Editing a minibinder against a HEAT repeat-containing protein

The target was a HEAT repeat-containing protein from Glycomyces harbinensis, or possibly one domain of it.

Target sequence: MGLMQSGDPQNQEEGFANLLSLAGENIAALVEEFGAEDRDLGLRRWLLELIASAKTAGAIPILKEQLASSDEMLRYWARHGLEILDTKQSRTIL

Starting design: MSLSSREARRRRRRRRRRRRGRRLAEVLINILERQLRALLRRGGDPDEVAPVANRIERARRSYDILLSQ

Here is the predicted structure of the unmutated complex.
């Protein structure tokens, strides 16, 4: 067990941010793996969560496709990811 | 709701968050390791291998941070 500052709340957010940045860097591989996985729904849900959280335009096609998924969780992550990527009206103060 | 109930609910959320982060990191590491193995089977040169190895190292550091709770 590490005694380092990894239990620090700021370090935890850094760990999540790094993970999600890596997901974005590897978005094509994630999308490919998601498309190839047709047996393990749990894994498909985890993969789409990563894809949706990556905040990269490369995810848009698969997220749009999954809006029509028969699985409630896949639909949820698809909507969530597209909402994160919504960059319309850059003048609008959010 | 009692203070004890709020504390129990807070502990459950923290545990779920750690499990979520751990699982996401494991999924990503698994994919990256498969990429590396495929590269090595093809005889990938150092310029192809190093970027993937660096991503795996970064992912493992993130994994350790997320699991040290």
């Amino acid at each position: 067990m590490g005694l380092m500052q990894s239990g620090d709340p700021q370090n935890q957010e850094e760990g999540f941010a790094n993970l999600l940045s890596l997901a974005g860097e590897n978005i094509a591989a994630l999308v490919e793996e998601f498309g190839a996985e047709d047996r393990d729904l749990g894994l498909r849900r985890w993969l789409l969560e990563l894809i949706a959280s990556a905040k990269t335009a490369g995810a848009i096609p698969i997220l749009k496709e999954q809006l029509a998924s028969s699985d409630e969780m896949l639909r949820y992550w698809a909507r969530h990811g597209l909402e994160i990527l919504d960059t319309k009206q850059s003048r609008t103060i959010l | 709701m009692s203070l004890s109930s709020r504390e129990a609910r807070r502990r459950r959320r923290r545990r779920r968050r750690r499990r979520r982060g751990r699982r996401l990191a494991e999924v990503l590491i698994n994919i990256l390791e498969r990429q590396l193995r495929a590269l090595l089977r093809r005889g990938g040169d150092p310029d192809e291998v190093a970027p993937v190895a660096n991503r795996i190292e970064r992912a493992r550091r993130s994994y350790d941070i997320l699991l040290s709770q």

The 69-residue binder began with two helices against a mostly helical site. On its first helix, Leu24, Ala25, Val27 and Leu28 covered a hydrophobic patch that included target Leu19, Leu22, Leu43, Trp46, Leu47 and Leu50. Binder Arg17, Arg20, Arg34 and Arg58 formed salt bridges with target Glu13, Glu49, Glu33 and Glu25, respectively. Late in the second helix, binder Ile65 and Leu66 rested against target Gly15.

Every structure and outcome here was computed, not measured. Each step edited the best design so far and was compared with it.

1. In the computational screen, changing arginine 20 to alanine, valine 27 to glutamate and isoleucine 65 to arginine was predicted to weaken binding greatly. No reliable pose emerged. Losing the salt bridge to target Glu49 and putting a charge against target Leu43 and Leu47 were plausible causes. The starting design was retained.

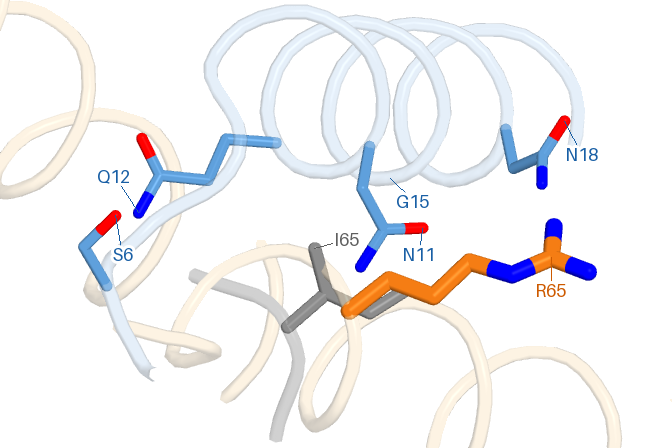
Isoleucine 65 to arginine, with the old side chain gray, the new one orange and target residues, including Asn11, Gln12 and Gly15, blue. Throughout, dashed lines are the polar contacts of just the one model drawn; only those that persist from model to model count as bonds in the text.

2. For binding to the target, arginine 23 to lysine was predicted to be beneficial. Both side chains lay against target Trp46 from the first helix, and both carried a positive charge. Binder Arg20 lost its packing against target Glu49, so the contacts offered no clear reason for the gain. The edit was carried forward.

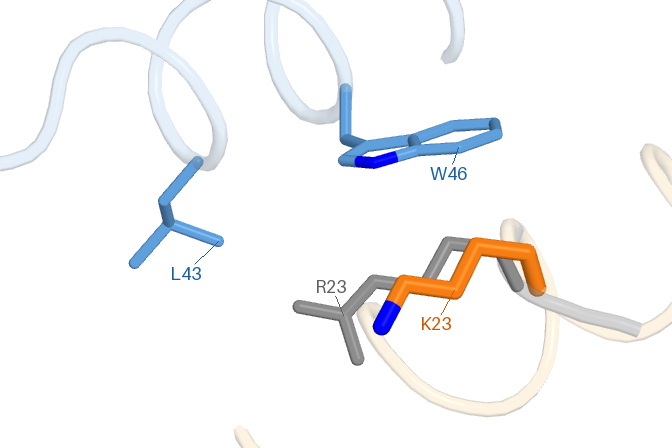
Arginine 23 to lysine, beside target Leu43 and Trp46.

3. For arginine 10 to lysine, arginine 34 to leucine and leucine 66 to tyrosine, the model expected binding to fall. Binder position 10 made no lasting contact either way, while Tyr66 kept target Gln12 and Phe16 and added Gly15. Binder Leu34 only grazed target Glu33, and losing that salt bridge may have outweighed new packing elsewhere. The edits were dropped.

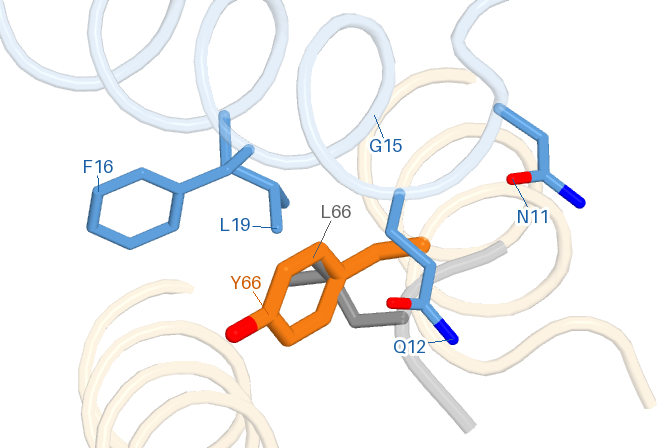
Leucine 66 to tyrosine, near target Gln12, Gly15 and Phe16.

4. The screen predicted that arginine 14 to glutamate with arginine 58 to tyrosine would weaken binding sharply. Binder position 14 lost its backbone hydrogen bond to target Gln12. On the second helix, Tyr58 still met target Leu22 but traded the Glu25 salt bridge for a hydrogen bond to target Asn18. Both edits removed positive charge facing an acidic surface, a possible cost. Neither was kept.

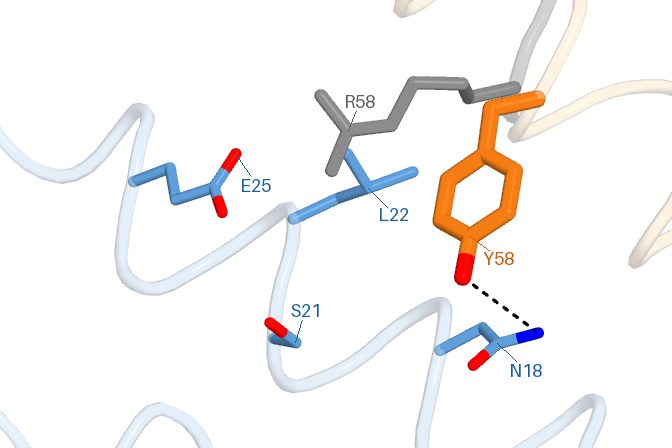
Arginine 58 to tyrosine, with target Asn18, Leu22 and Glu25.

5. Glutamate 7 to aspartate, leucine 28 to threonine and arginine 34 to lysine were together predicted to be very harmful to binding. Binder position 7 had no stable partner, and Lys34 preserved the salt bridge to target Glu33. Binder Thr28 still touched target Leu22, but a small, polar side chain probably covered the hydrophobic patch less well. All three were discarded.

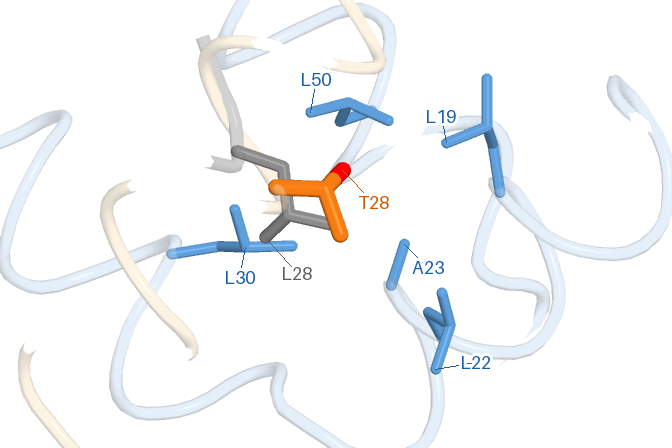
Leucine 28 to threonine, among target Leu19, Leu22, Leu30 and Leu50.

6. For methionine 1 to histidine and isoleucine 65 to glutamine, the model expected binding to rise. Neither residue at the binder's first position engaged the target consistently. Binder Gln65 kept isoleucine's packing against target Asn11 and Gly15 and added a hydrogen bond to that asparagine. Its amide was the likelier contributor, though the edits were not tested apart. Both were carried forward.

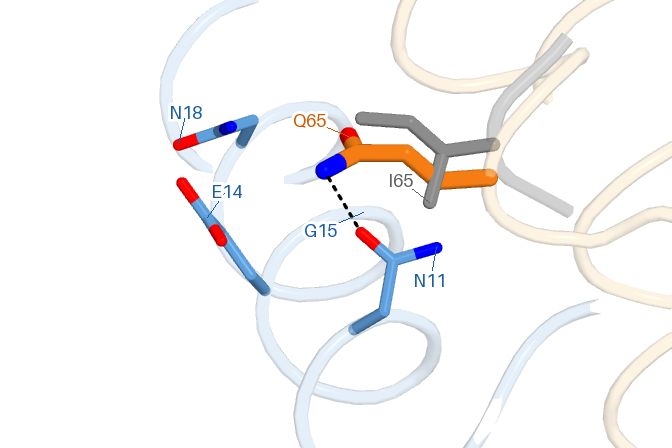
Isoleucine 65 to glutamine, near target Asn11, Glu14 and Gly15.

7. In the screen, valine 27 to tryptophan with leucine 66 to isoleucine was predicted to weaken binding greatly. Binder Val27 had met target Leu43, Trp46 and Leu47, but tryptophan lost the last of these, perhaps because its ring was too bulky to settle in. Binder Ile66 kept target Phe16 while shifting from Gln12 to Gly15 and Leu19. The pair was dropped.

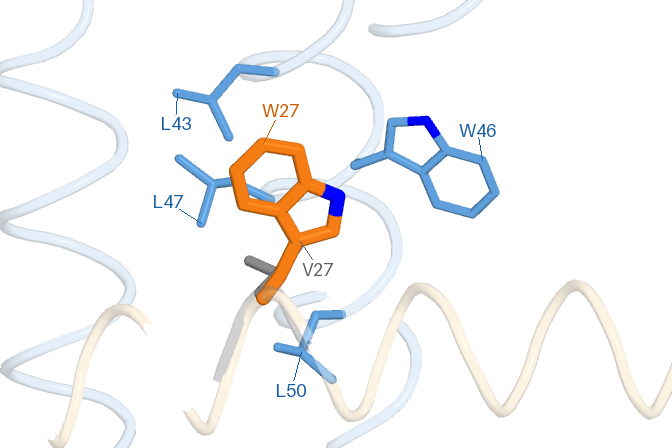
Valine 27 to tryptophan, beside target Leu43, Trp46 and Leu47.

8. For binding to the target, leucine 24 to proline, glutamine 35 to leucine and serine 62 to histidine were predicted to be very harmful. The model could not place this variant with confidence. Proline likely disturbed the first helix where binder Leu24 had met target Trp46, Glu49 and Leu50, and histidine may have crowded target Gly15 and Leu19. Binder Gln35 had only brushed target Ala29. None was kept.

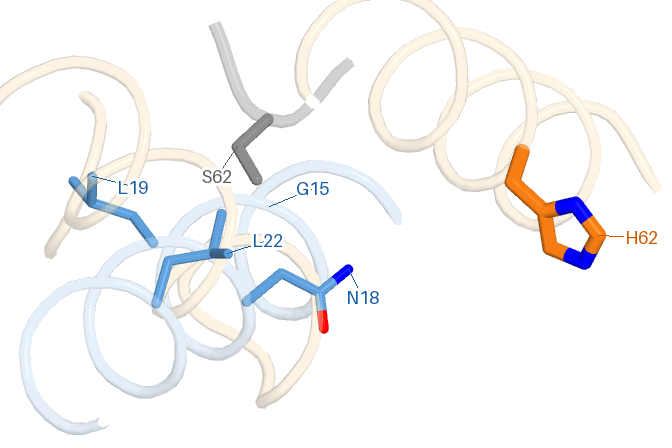
Serine 62 to histidine, with target Gly15, Asn18 and Leu19.

9. For arginine 20 to tyrosine and alanine 25 to aspartate, the model expected binding to fall steeply. The pose was uncertain, leaving only the old contacts as a guide. Tyrosine could not replace the salt bridge to target Glu49, and aspartate presumably put a charge against hydrophobic target Leu19. Both were discarded.

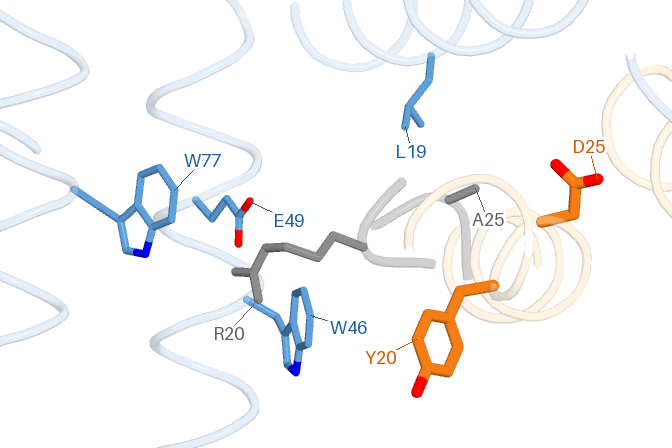
Arginine 20 to tyrosine and alanine 25 to aspartate, with target Leu19, Trp46 and Glu49.

10. The screen predicted weaker binding for arginine 17 to lysine with arginine 55 to valine. Binder Lys17 preserved the contacts with target Glu13 and Phe16. On the second helix, Val55 lost the hydrogen bond to target Asn26 and scarcely reached target Leu22, suggesting that a short, nonpolar side chain suited this spot poorly. The pair was dropped.

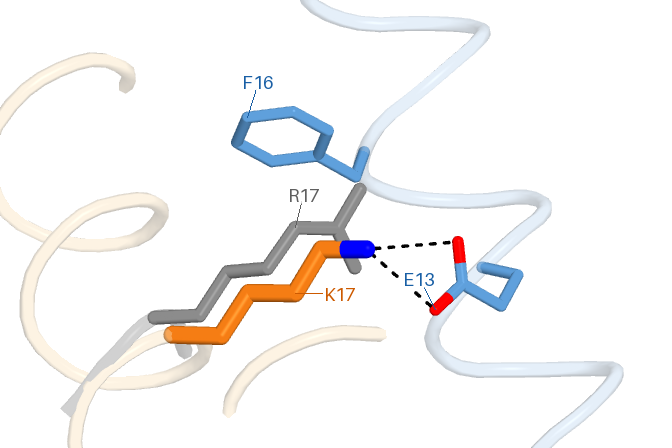
Arginine 17 to lysine, beside target Glu13 and Phe16.

11. Leucine 24 to arginine with leucine 66 to methionine was predicted to do great harm to binding. No dependable pose resulted. Methionine preserved the nonpolar character of a position that had met target Gln12 and Phe16, so the stronger suspect was arginine's charge beside target Trp46 and Leu50. Neither edit was kept.

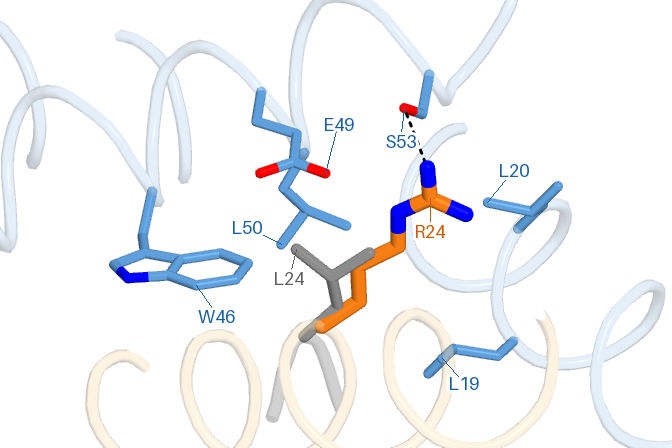
Leucine 24 to arginine, near target Trp46, Glu49 and Leu50.

12. For glutamine 65 to glutamate alone, the model expected binding to fall sharply. The side chain still touched target Gly15 but lost both its hydrogen bond and its packing with target Asn11. Glutamate resembles glutamine in shape, but its carboxylate cannot donate a hydrogen bond and may have been repelled by nearby target Glu14. Glutamine stayed.

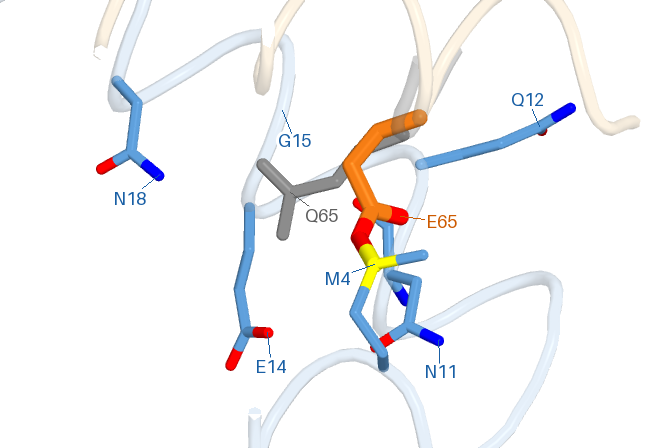
Glutamine 65 to glutamate, with target Asn11, Glu14 and Gly15.

13. In the screen, arginine 18 to valine, isoleucine 31 to valine and arginine 55 to asparagine were together predicted to strengthen binding. On the first helix, Val18 kept target Gln12 and added Phe16, while binder Val31 kept target Glu33 and added Ala29 and Leu30. Binder Asn55 preserved the packing against target Leu22 and the hydrogen bond to target Asn26. Binder Leu28 and Leu32 also gained contacts, so smaller side chains may have allowed a closer fit. No single edit could be credited, and all were carried forward.

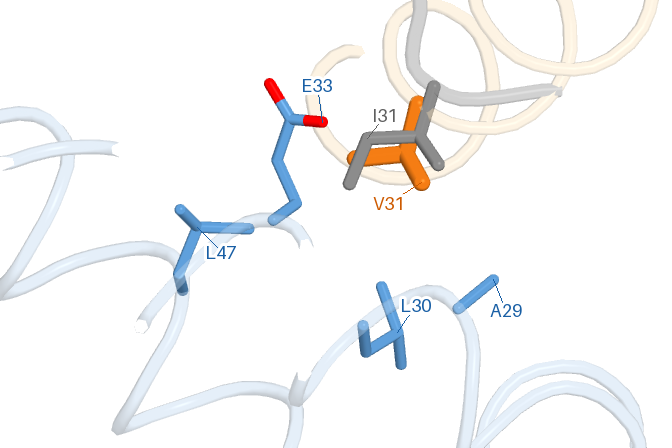
Isoleucine 31 to valine, among target Ala29, Leu30 and Glu33.

14. For binding to the target, glutamine 69 to serine was predicted to be essentially inconsequential. The binder's terminal residue exchanged a backbone hydrogen bond to target Ser6 for packing against it, apparently an even trade between two loops. Glutamine was retained.

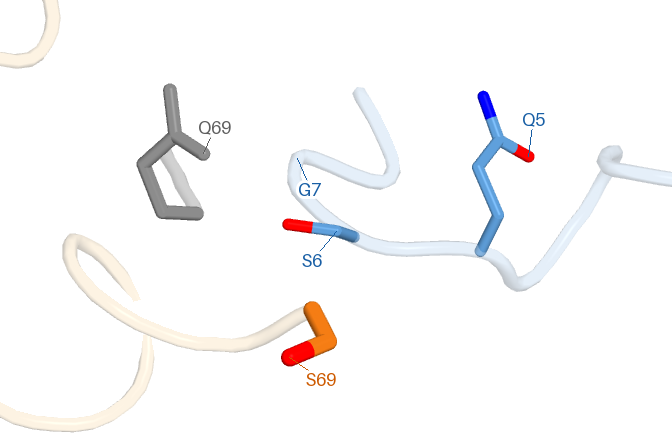
Glutamine 69 to serine, near target Gln5, Ser6 and Gly7.

15. For alanine 25 to lysine, arginine 58 to glutamate and glutamine 65 to leucine, the model expected a large fall in binding. Binder Lys25 still met target Leu19, but Glu58 lost the salt bridge to target Glu25, and binder Leu65 let go of target Asn11 and Gly15. Binder Arg17 also lost target Glu13 and Phe16. These losses probably compounded, and the edits were discarded.

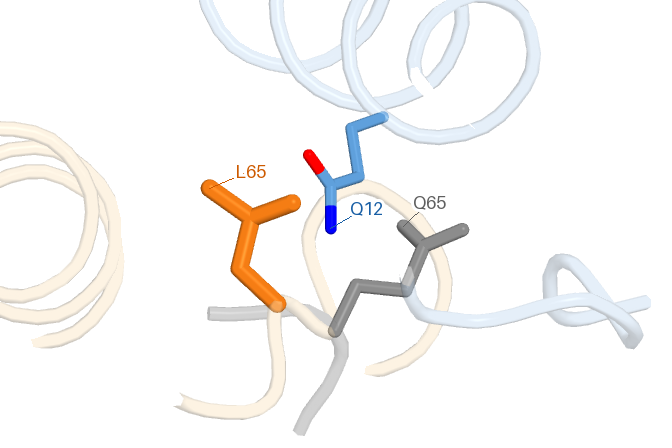
Glutamine 65 to leucine, with target Gln12.

16. The screen predicted that arginine 17 to isoleucine, glutamine 65 to threonine and leucine 66 to histidine would weaken binding. Binder Ile17 kept target Phe16 but could not pair with target Glu13. Binder Thr65 held target Asn11 only through a backbone hydrogen bond. Binder His66 gained hydrogen bonds to that asparagine while leaving target Gln12 and Phe16. The new bonds apparently did not repay the losses, and the edits were dropped.

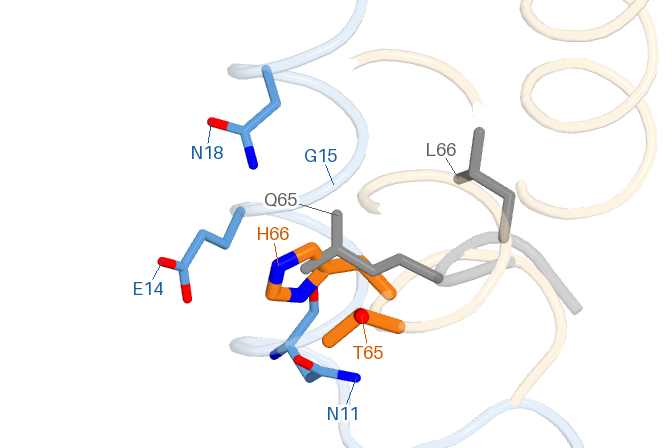
Leucine 66 to histidine and glutamine 65 to threonine, near target Asn11, Glu14 and Gly15.

The best design overall came from step 13 and was predicted to bind far better than the start, with a confidently modelled interface. Its new residues were His1, Val18, Lys23, Val31, Asn55 and Gln65.

Final design: HSLSSREARRRRRRRRRVRRGRKLAEVLINVLERQLRALLRRGGDPDEVAPVANNIERARRSYDQLLSQ

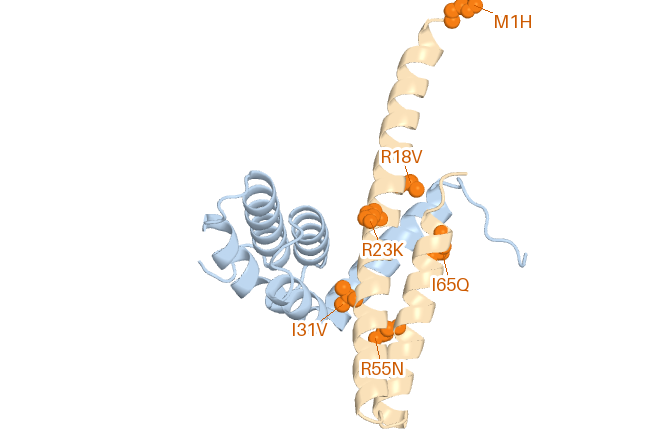
The whole final complex, with the target pale blue, the binder pale orange and side chains that differ from the start as orange spheres.

The predictions favored a nonpolar, modestly sized core of binder Leu24, Ala25, Val27, Leu28 and Val31 over the target's leucines and Trp46. Around it, they favored positive side chains at binder positions 14, 17, 20, 34 and 58 to meet target glutamates, lysine at 23 against target Trp46, and nonpolar residues at 18 and 66 against target Phe16. Binder positions 55 and 65 fared best with neutral amides that hydrogen-bonded to target Asn26 and Asn11, while position 69 tolerated serine.

The predictions disfavored charge, proline, added polarity or great bulk in the core, as well as lost salt bridges and glutamate at binder position 65. Only positions 23, 65 and 69 were edited alone, so the other preferences remained inferences from grouped edits and modelled contacts.